A glutamate partway along a helix, with a tyrosine and a lysine nearby, is the most distinctive residue of this helical site on the cellobiose-specific phosphotransferase enzyme IIA component from Clostridia. The binder was an antibody Fv.

Target: MDLERDILNLITYSGEATSLSIEAIEYARNGEFAKAEDCFKEADEKLIMAHKVQTSLMHREAAGESFSMSILLVHAQDHLMNSITTNTLAKEFVKVFSELESLKKKGEA

Starting Fv: VH: QITLKESGPTLVKPTQTLTLTCTFSGFSRSFRYAEVSWIRQPPGKALEWLALIHEDLVLGNNPSLKSRLTVTKDTSKNQVVLTMTNMDPVDTATYYCARMLSGGKFDYWGQGTLVTVSS VL: DIQMTQSPSSLSTSVGDRVTITCRASQGDSEGLAWYQQKPGKAPKLLIYEASTLQSGVASRFSGSGSGTDFTFTISSLQPEDVATYFCQQSFSLPFTFGQGTKLEIK

The predicted pose of the binder on its target:
Amino acid sequence: MDLERDILNLITYSGEATSLSIEAIEYARNGEFAKAEDCFKEADEKLIMAHKVQTSLMHREAAGESFSMSILLVHAQDHLMNSITTNTLAKEFVKVFSELESLKKKGEA
Amino acid sequence: QITLKESGPTLVKPTQTLTLTCTFSGFSRSFRYAEVSWIRQPPGKALEWLALIHEDLVLGNNPSLKSRLTVTKDTSKNQVVLTMTNMDPVDTATYYCARMLSGGKFDYWGQGTLVTVSS
Amino acid sequence: DIQMTQSPSSLSTSVGDRVTITCRASQGDSEGLAWYQQKPGKAPKLLIYEASTLQSGVASRFSGSGSGTDFTFTISSLQPEDVATYFCQQSFSLPFTFGQGTKLEIK
């Protein structure tokens, strides 16, 4: 697997996970919690795939393969870490919207 | 309901520079994380991939056109811009922008804009 | 660059018939093969990705199979609205490349 393809995969899996996490927040704001959960399921799958690429690179380096370090590779790592953080925070926002919906129902009862 | 729309000139003279703009609409808050490609189709011929951009960084180019292409992204305007220098009649084609997803597939396409290069 | 060769270049058949289109990569051994439908004057529409996975909202009469360098696209029972040109696309390697297309018509 060449490094150019690995960099592309890290960026694309990470970007999709970020997009799905943000969409989940939007669904939850609109009361569509089942759709938010579907977004998180897909986002988790994309992060698993991104992690597999990262793990493969780490194992190849530990086994002695030399990689040409580039700013693009560093940028791909940043996208992976940012996508993990965004996903984690998005799940917390959905919990907040769930609590707000629950409080709204108590006020109406 | 993400949509993409190409805009720019439809007629260009040989040697001139083409500039096309792709505008994203719909759930645009996530646009900064979308990978976008420019893809062209000469009349009656196969699609030809030109470039792939993520944020303001080009992740890949068609190597035969690399020296003539510039692709930029403006997330504040939800726009991706293609600039192609030294246009030639063989560059006559319908130009599309398309969103790329993981695995190198294109799920949303603009309607396309025909660019004719002639004197 | 990976060349994608489609066969046949055109096909004329009847409503209800089974349609088979093949795509051969000059090299490759991966899951990054997609199939698109394109009607005149329209942008391509993604039907199948990763050789065999059906895109959401696409009719179940469309299917794909294959691996390595040889891939097959099938319409199990042709409908009138399926008249179009069909393309394969590889994403095994950059640059991404497309087949030349198969024009499908109804007799």
């Amino acid at each position: 697997m060449d490094l150019e393809r690995d960099i592309l995969n890290l960026i694309t899996y990470s970007g999709e996970a970020t997009s799905l996490s943000i969409e989940a927040i939007e669904y939850a704001r609109n009361g569509e919690f089942a759709k938010a959960e579907d977004c998180f399921k897909e986002a988790d799958e994309k992060l698993i795939m991104a992690h597999k690429v990262q793990t493969s690179l780490m194992h190849r380096e530990a086994a002695g393969e030399s990689f040409s370090m580039s700013i693009l590779l560093v940028h791909a790592q940043d996208h992976l870490m940012n996508s993990i953080t965004t996903n984690t925070l998005a799940k917390e926002f959905v919990k907040v919207f769930s609590e707000l919906e629950s409080l709204k129902k108590k006020g109406e009862a | 309901q993400i949509t993409l729309k190409e805009s720019g000139p439809t007629l260009v003279k040989p040697t001139q520079t083409l500039t096309l703009t792709c505008t994203f609409s719909g759930f645009s808050r996530s646009f900064r994380y979308a990978e976008v490609s420019w893809i062209r189709q000469p009349p009656g011929k196969a699609l030809e991939w030109l470039a792939l951009i993520h944020e303001d960084l080009v992740l890949g180019n068609n190597p035969s056109l690399k020296s003539r292409l510039t692709v930029t992204k403006d997330t504040s305007k939800n726009q991706v811009v293609l600039t192609m220098t030294n246009m030639d009649p063989v560059d006559t084609a319908t130009y599309y922008c398309a969103r790329m997803l993981s695995g190198g597939k294109f799920d949303y396409w603009g309607q396309g804009t025909l660019v004719t290069v002639s004197s | 660059d990976i060349q994608m060769t489609q066969s046949p270049s055109s096909l004329s058949t009847s409503v209800g018939d089974r349609v088979t289109i093949t795509c051969r990569a000059s090299q490759g051994d991966s899951e990054g093969l997609a199939w698109y439908q394109q009607k005149p004057g329209k942008a391509p529409k993604l039907l199948i990705y990763e050789a065999s996975t059906l895109q959401s909202g696409v009719a179940s009469r469309f299917s794909g199979s294959g691996s390595g360098t040889d891939f097959t696209f099938t319409i199990s029972s042709l409908q009138p609205e399926d008249v179009a040109t069909y393309f394969c696309q590889q994403s095994f390697s950059l640059p991404f490349t497309f087949g030349q297309g198969t024009k499908l018509e109804i007799k």

All structures and effects on binding here were computed from a model's assessment of the interface, not measured. Numbering runs sequentially along each chain, with no antibody scheme. Binder residues are tagged HC (heavy chain) or LC (light chain), and untagged residues belong to the target. The parent sequence means the best design at the time.

Round 1 was HC L101A, in CDR-H3, where the leucine had rested against Glu16, that central glutamate. The change was predicted to leave the complex about as stable as before, so the parent sequence stayed. The alanine only grazed Glu16, suggesting that the leucine's extra carbons had contributed little beside this charged residue.

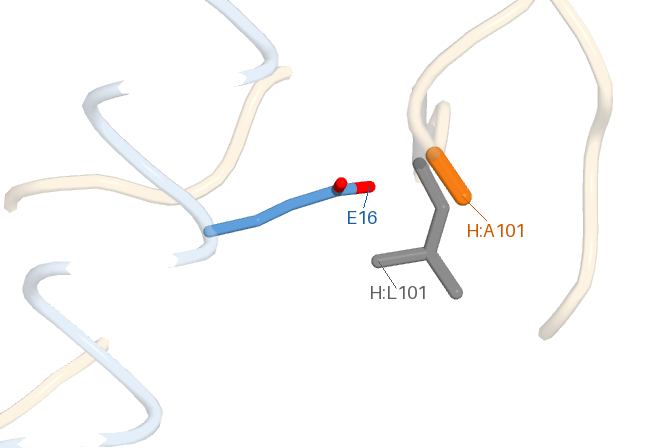
HC L101A beside Glu16, with the old side chain in gray, the new one in orange and the target in blue. Dashes in these pictures mark polar contacts in a single prediction; only those that persist from model to model count as bonds in the text.

Round 2 was HC R29E/H54W. HC Arg29, in CDR-H1, had formed a salt bridge with Glu26 while lying near the target's own Arg29. HC His54, in CDR-H2, had packed against Ile11 and His79 and hydrogen-bonded to the latter. The predicted outcome for binding was a steep decline. The model could not place this variant reliably. Tryptophan may have been too bulky, or the glutamate repelled by Glu26, but neither change was tested alone.

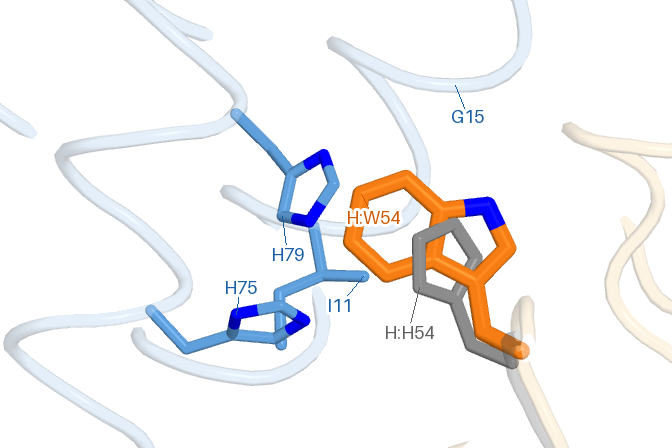
HC H54W with Ile11, Gly15, His75 and His79.

Round 3 tried HC S30N, at a CDR-H1 serine that had leaned on Ser19. Relative to the parent sequence, it was expected to bind about the same, and it was not kept. The asparagine hydrogen-bonded to the side chain and backbone of Ser19, while LC Ser91 lost its backbone hydrogen bond to Arg5. The gain and loss may have offset each other.

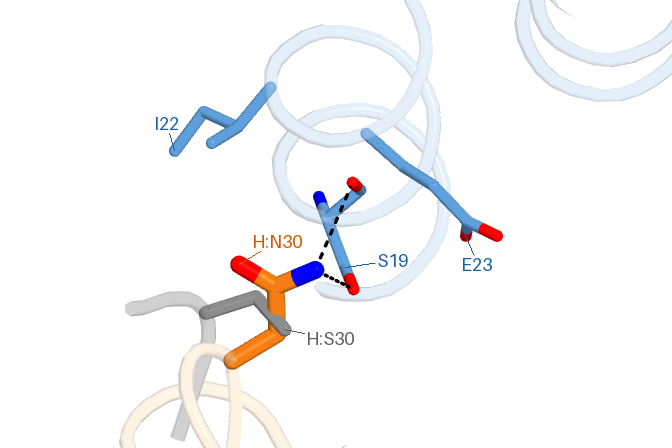
HC S30N with Ser19, Ile22 and Glu23.

Round 4 was HC E35R/S102Y. HC Glu35, in CDR-H1, had sat against Thr12. HC Ser102, in CDR-H3, had touched Tyr13 and hydrogen-bonded to Glu16 and Lys46, with its backbone also bonding to Glu16. The pair was predicted to destabilize the complex severely, and no dependable pose emerged. Both replacements were larger, so crowding at either position was plausible.

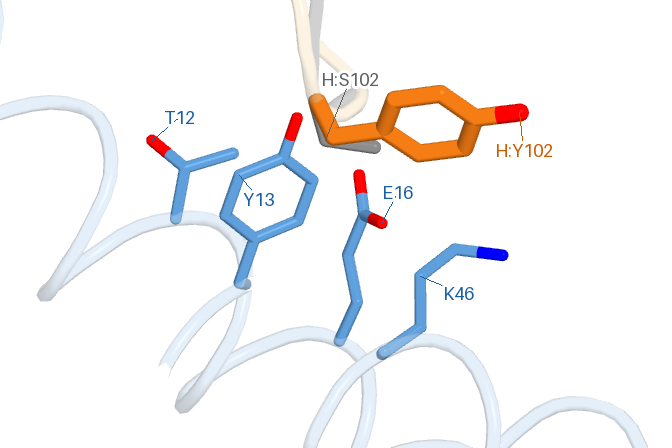
HC S102Y with Thr12, Tyr13, Glu16 and Lys46.

Round 5 made the single change HC S102Q, at the same serine linking Glu16 and Lys46. The computed outcome was a large decline in binding, again without a trustworthy structure. Glutamine can both donate and accept hydrogen bonds, so the likely problem was reach: its amide sits much farther from the backbone than a serine hydroxyl does.

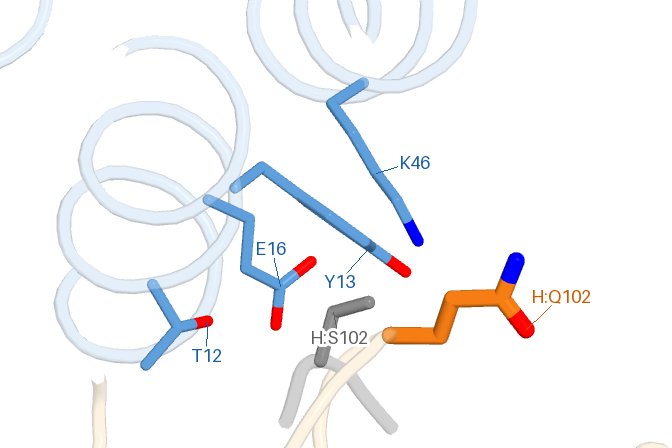
HC S102Q with Thr12, Tyr13, Glu16 and Lys46.

Round 6 was HC E35P, replacing the glutamate that had lain against Thr12. By the model's estimate it probably bound better, and it became the parent sequence. The proline contacted both Ile11 and Thr12, where a compact nonpolar ring plausibly fitted better than a carboxylate, which is costly to remove from water.

The surroundings shifted too. HC His54 moved its hydrogen bond from His79 to His75, HC Leu57 reached Ile71, and HC Ser30 gained a backbone hydrogen bond to Ser19. HC Met100 eased away from Thr12, and HC Ser102 lost its bond to Lys46.

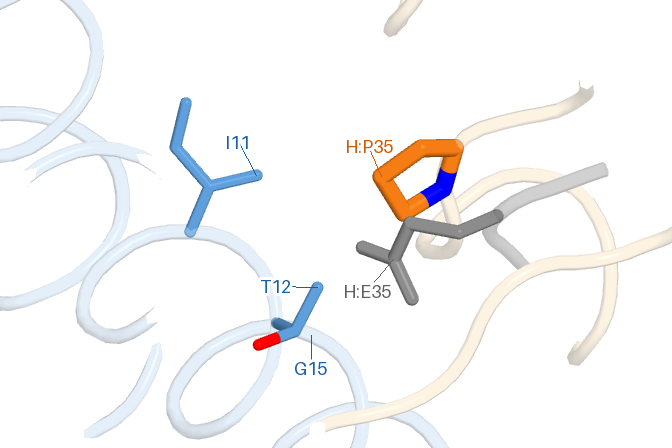
HC E35P with Ile11, Thr12 and Gly15.

Round 7 tried HC M100F in CDR-H3, where the methionine by then only brushed Thr12. This was predicted to stabilize the complex and was carried forward with HC E35P. The phenylalanine settled against Thr12, and HC Ser102 regained its hydrogen bond to Lys46. A broad, rigid ring probably filled the space better than flexible methionine and may have steadied the loop.

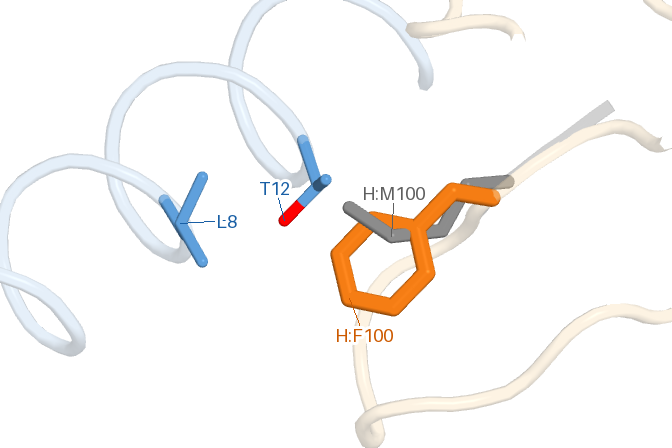
HC M100F with Leu8 and Thr12.

Round 8 was HC S102N, with the serine once more engaging Tyr13, Glu16 and Lys46. The outcome for predicted binding was a sharp drop, and the pose was too uncertain to interpret. Asparagine is shorter than glutamine but still larger than serine, which suggested very little spare room here.

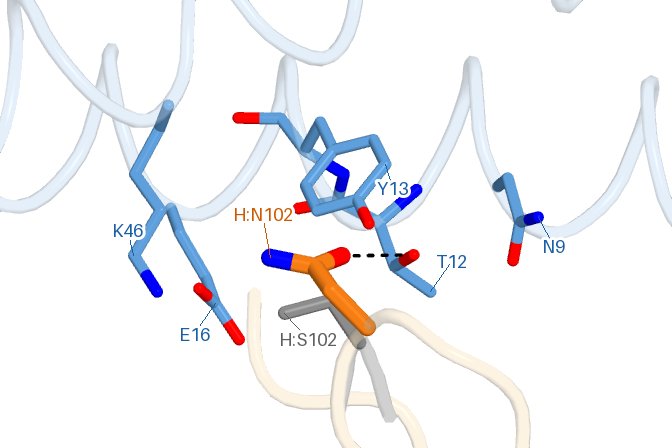
HC S102N with Asn9, Thr12, Tyr13, Glu16 and Lys46.

Round 9 was HC R29D/L101A. In this parent sequence HC Arg29 no longer paired with Glu26 and merely skimmed Ser19, while HC Leu101 still lay against Glu16. The variant was expected to bind better, and both changes were kept.

HC Asp29 had no persistent target contact, HC Ala101 lightly touched Thr12 and Glu16, and HC Phe100 now reached Leu8 as well. The changed residues' own contacts did not explain the gain. HC L101A had been neutral alone, which hinted at a role for HC R29D, but that test used a different background, so the credit belonged to the pair.

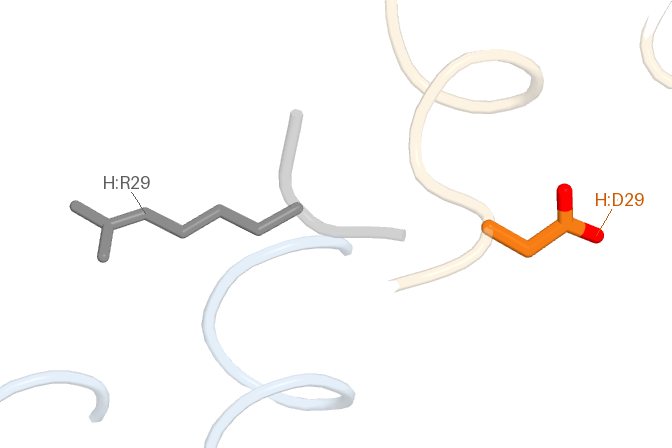
HC R29D, with the old binder laid onto the new pose and no target residue close enough to draw.

Round 10 tried HC F27N, at a CDR-H1 phenylalanine that had rested on Glu23. Modelled stability was essentially unchanged, and the parent sequence stayed. The asparagine made no lasting contact, and HC Phe100 slipped off Leu8. Apparently neither lost contact was essential.

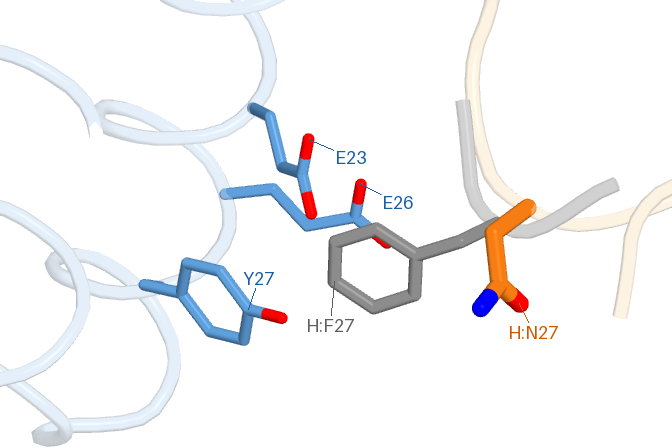
HC F27N with the target's Glu23, Glu26 and Tyr27.

Round 11 was HC S30R/V58I. HC Ser30 had been in only faint contact with Ser19, as had HC Val58, in CDR-H2, with Leu72. The predicted outcome for binding was no real change, and neither was kept. The arginine formed a salt bridge with Glu23, the isoleucine still hardly reached Leu72, and HC Phe100 lost Leu8. Salt bridges at an interface rim often gain little because water competes for both charges, which may have applied here.

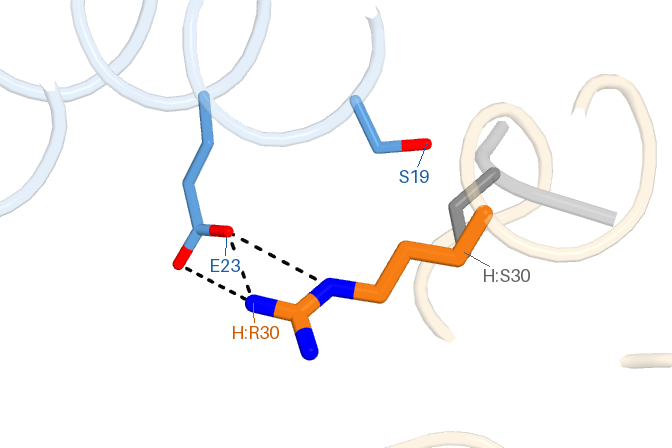
HC S30R with Ser19 and Glu23.

Round 12 repeated HC S102N on the updated parent sequence, where the serine still contacted Tyr13, Glu16 and Lys46. It was expected to bind far worse. This time there was a readable pose: the asparagine kept the Tyr13 packing and the backbone bond to Glu16, but its side chain bonded to Thr12 and Tyr13 in place of Glu16 and Lys46. HC Leu59 also lost Leu8. As with the other replacements here, a larger side chain seemed unable to reproduce the serine's fit against the charged pair.

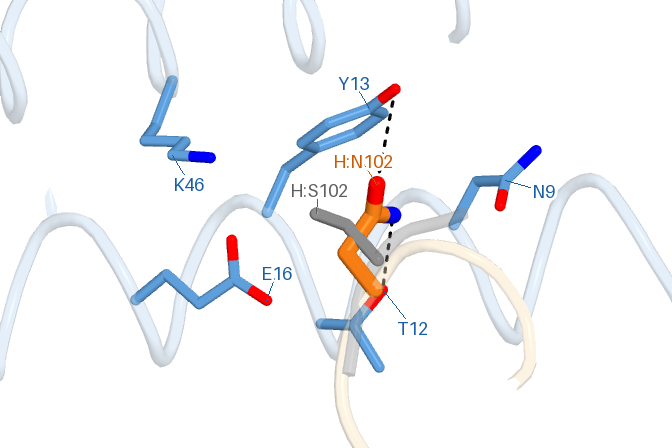
HC S102N in the updated background, with Asn9, Thr12, Tyr13, Glu16 and Lys46.

Round 13 was HC F27Y/LC L94K. HC Phe27 had lain against Glu23, while LC Leu94, in CDR-L3, had packed against Glu4 and made a backbone hydrogen bond to it. The pair was predicted to destabilize the complex. The tyrosine kept the Glu23 contact, but the lysine scarcely met Glu4 despite their opposite charges.

HC His54 and HC Glu55 also came off His75, with HC His54 bonding to His79 instead, and HC Leu59 picked up Leu72. The looser hold on Glu4 and His75 was a plausible cause, though the two changes were not separated.

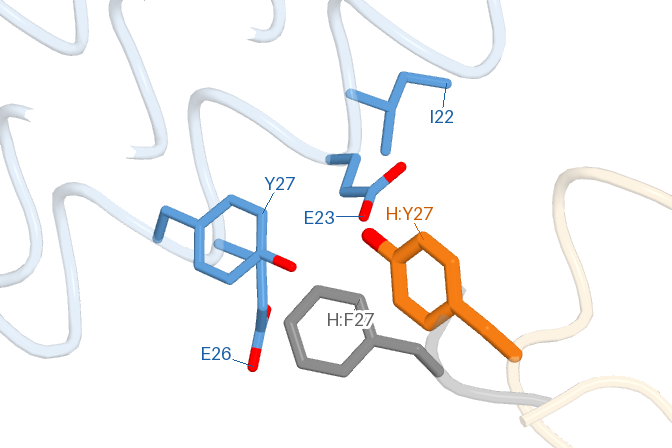
HC F27Y with the target's Ile22, Glu23, Glu26 and Tyr27.

Round 14 was HC L52R/L57H, both in CDR-H2. HC Leu52 had just grazed Leu8, whereas HC Leu57 had nestled against Ile71, Leu72 and His75. The computed outcome was a large decline in binding, with no reliable pose. Bringing charged and polar groups to this largely hydrophobic surface was probably unfavorable, but either change could have been responsible.

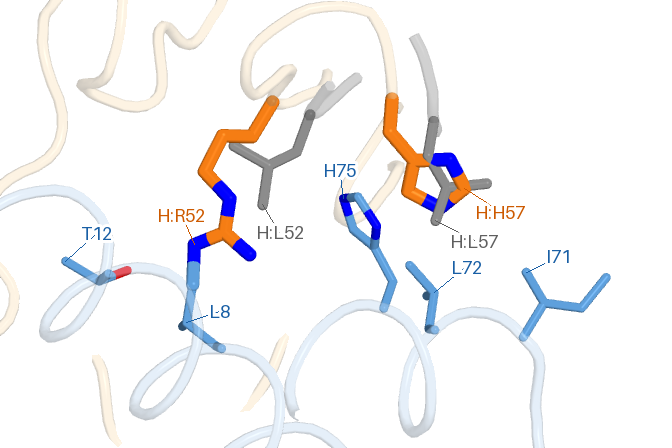
HC L52R/L57H with Leu8, Thr12, Ile71, Leu72 and His75.

Round 15 was HC A101F/LC D29E. HC Ala101 had lightly touched Thr12 and Glu16, and LC Asp29, in CDR-L1, had formed a salt bridge with Arg5. Relative to the parent sequence, the variant was predicted to bind far worse. The phenylalanine lay against Glu16, but the new glutamate found no stable partner. HC Pro35 also lost Ile11, and HC His54 lost His75. The longer acid may have missed Arg5, or the ring may have nudged the Fv out of position.

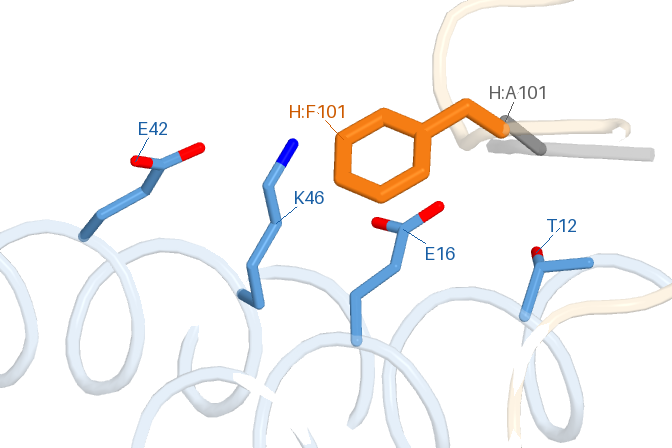
HC A101F with Thr12, Glu16, Glu42 and Lys46.

The best design overall was the one from round 9, carrying HC R29D/E35P/M100F/L101A. It was predicted to bind far better than the starting Fv, and its interface was modelled with confidence.

Best design: VH: QITLKESGPTLVKPTQTLTLTCTFSGFSDSFRYAPVSWIRQPPGKALEWLALIHEDLVLGNNPSLKSRLTVTKDTSKNQVVLTMTNMDPVDTATYYCARFASGGKFDYWGQGTLVTVSS VL: DIQMTQSPSSLSTSVGDRVTITCRASQGDSEGLAWYQQKPGKAPKLLIYEASTLQSGVASRFSGSGSGTDFTFTISSLQPEDVATYFCQQSFSLPFTFGQGTKLEIK

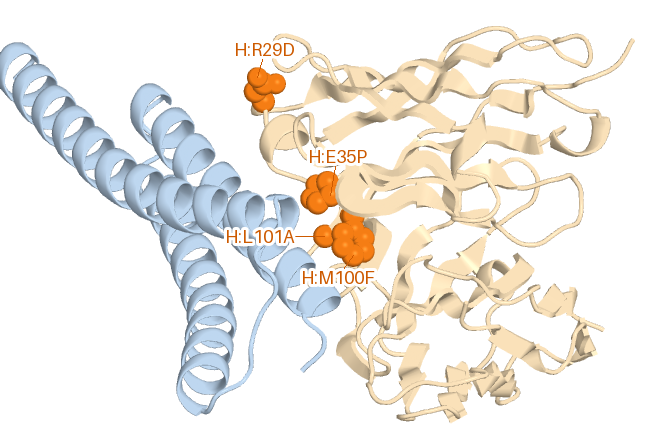
The whole final complex, with the target in pale blue, the binder in pale orange and the HC R29D/E35P/M100F/L101A side chains as orange spheres.

For this target, the predictions most clearly favored serine at HC 102, small enough to sit against Tyr13 and bond to Glu16 and Lys46. Over Leu8, Ile11 and Thr12 they favored nonpolar side chains, namely proline at HC 35 and phenylalanine at HC 100, accompanied by HC Leu59 and LC Phe96. Aspartate at HC 29 and alanine at HC 101 were favored together, despite little direct contact.

The preferred interface also kept HC Tyr33 over Gly15, Thr18 and Ile22, HC His54 and HC Glu55 against His75 and His79, and HC Leu57 on Ile71 and Leu72. On the light chain, LC Asp29 and LC Ser30 held Arg5, and LC Leu94 met Glu4. None of these was varied alone, so their individual importance remained uncertain.

The main thing to avoid was a larger side chain at HC 102, even a polar one. The paired changes argued more tentatively against charged or polar replacements for the leucines at HC 52, HC 57 and LC 94, extra bulk at HC 35, HC 54 or HC 101, and a longer acid at LC 29. HC 27 and HC 30 tolerated substitution, but added polar contacts from HC 30 brought no predicted benefit.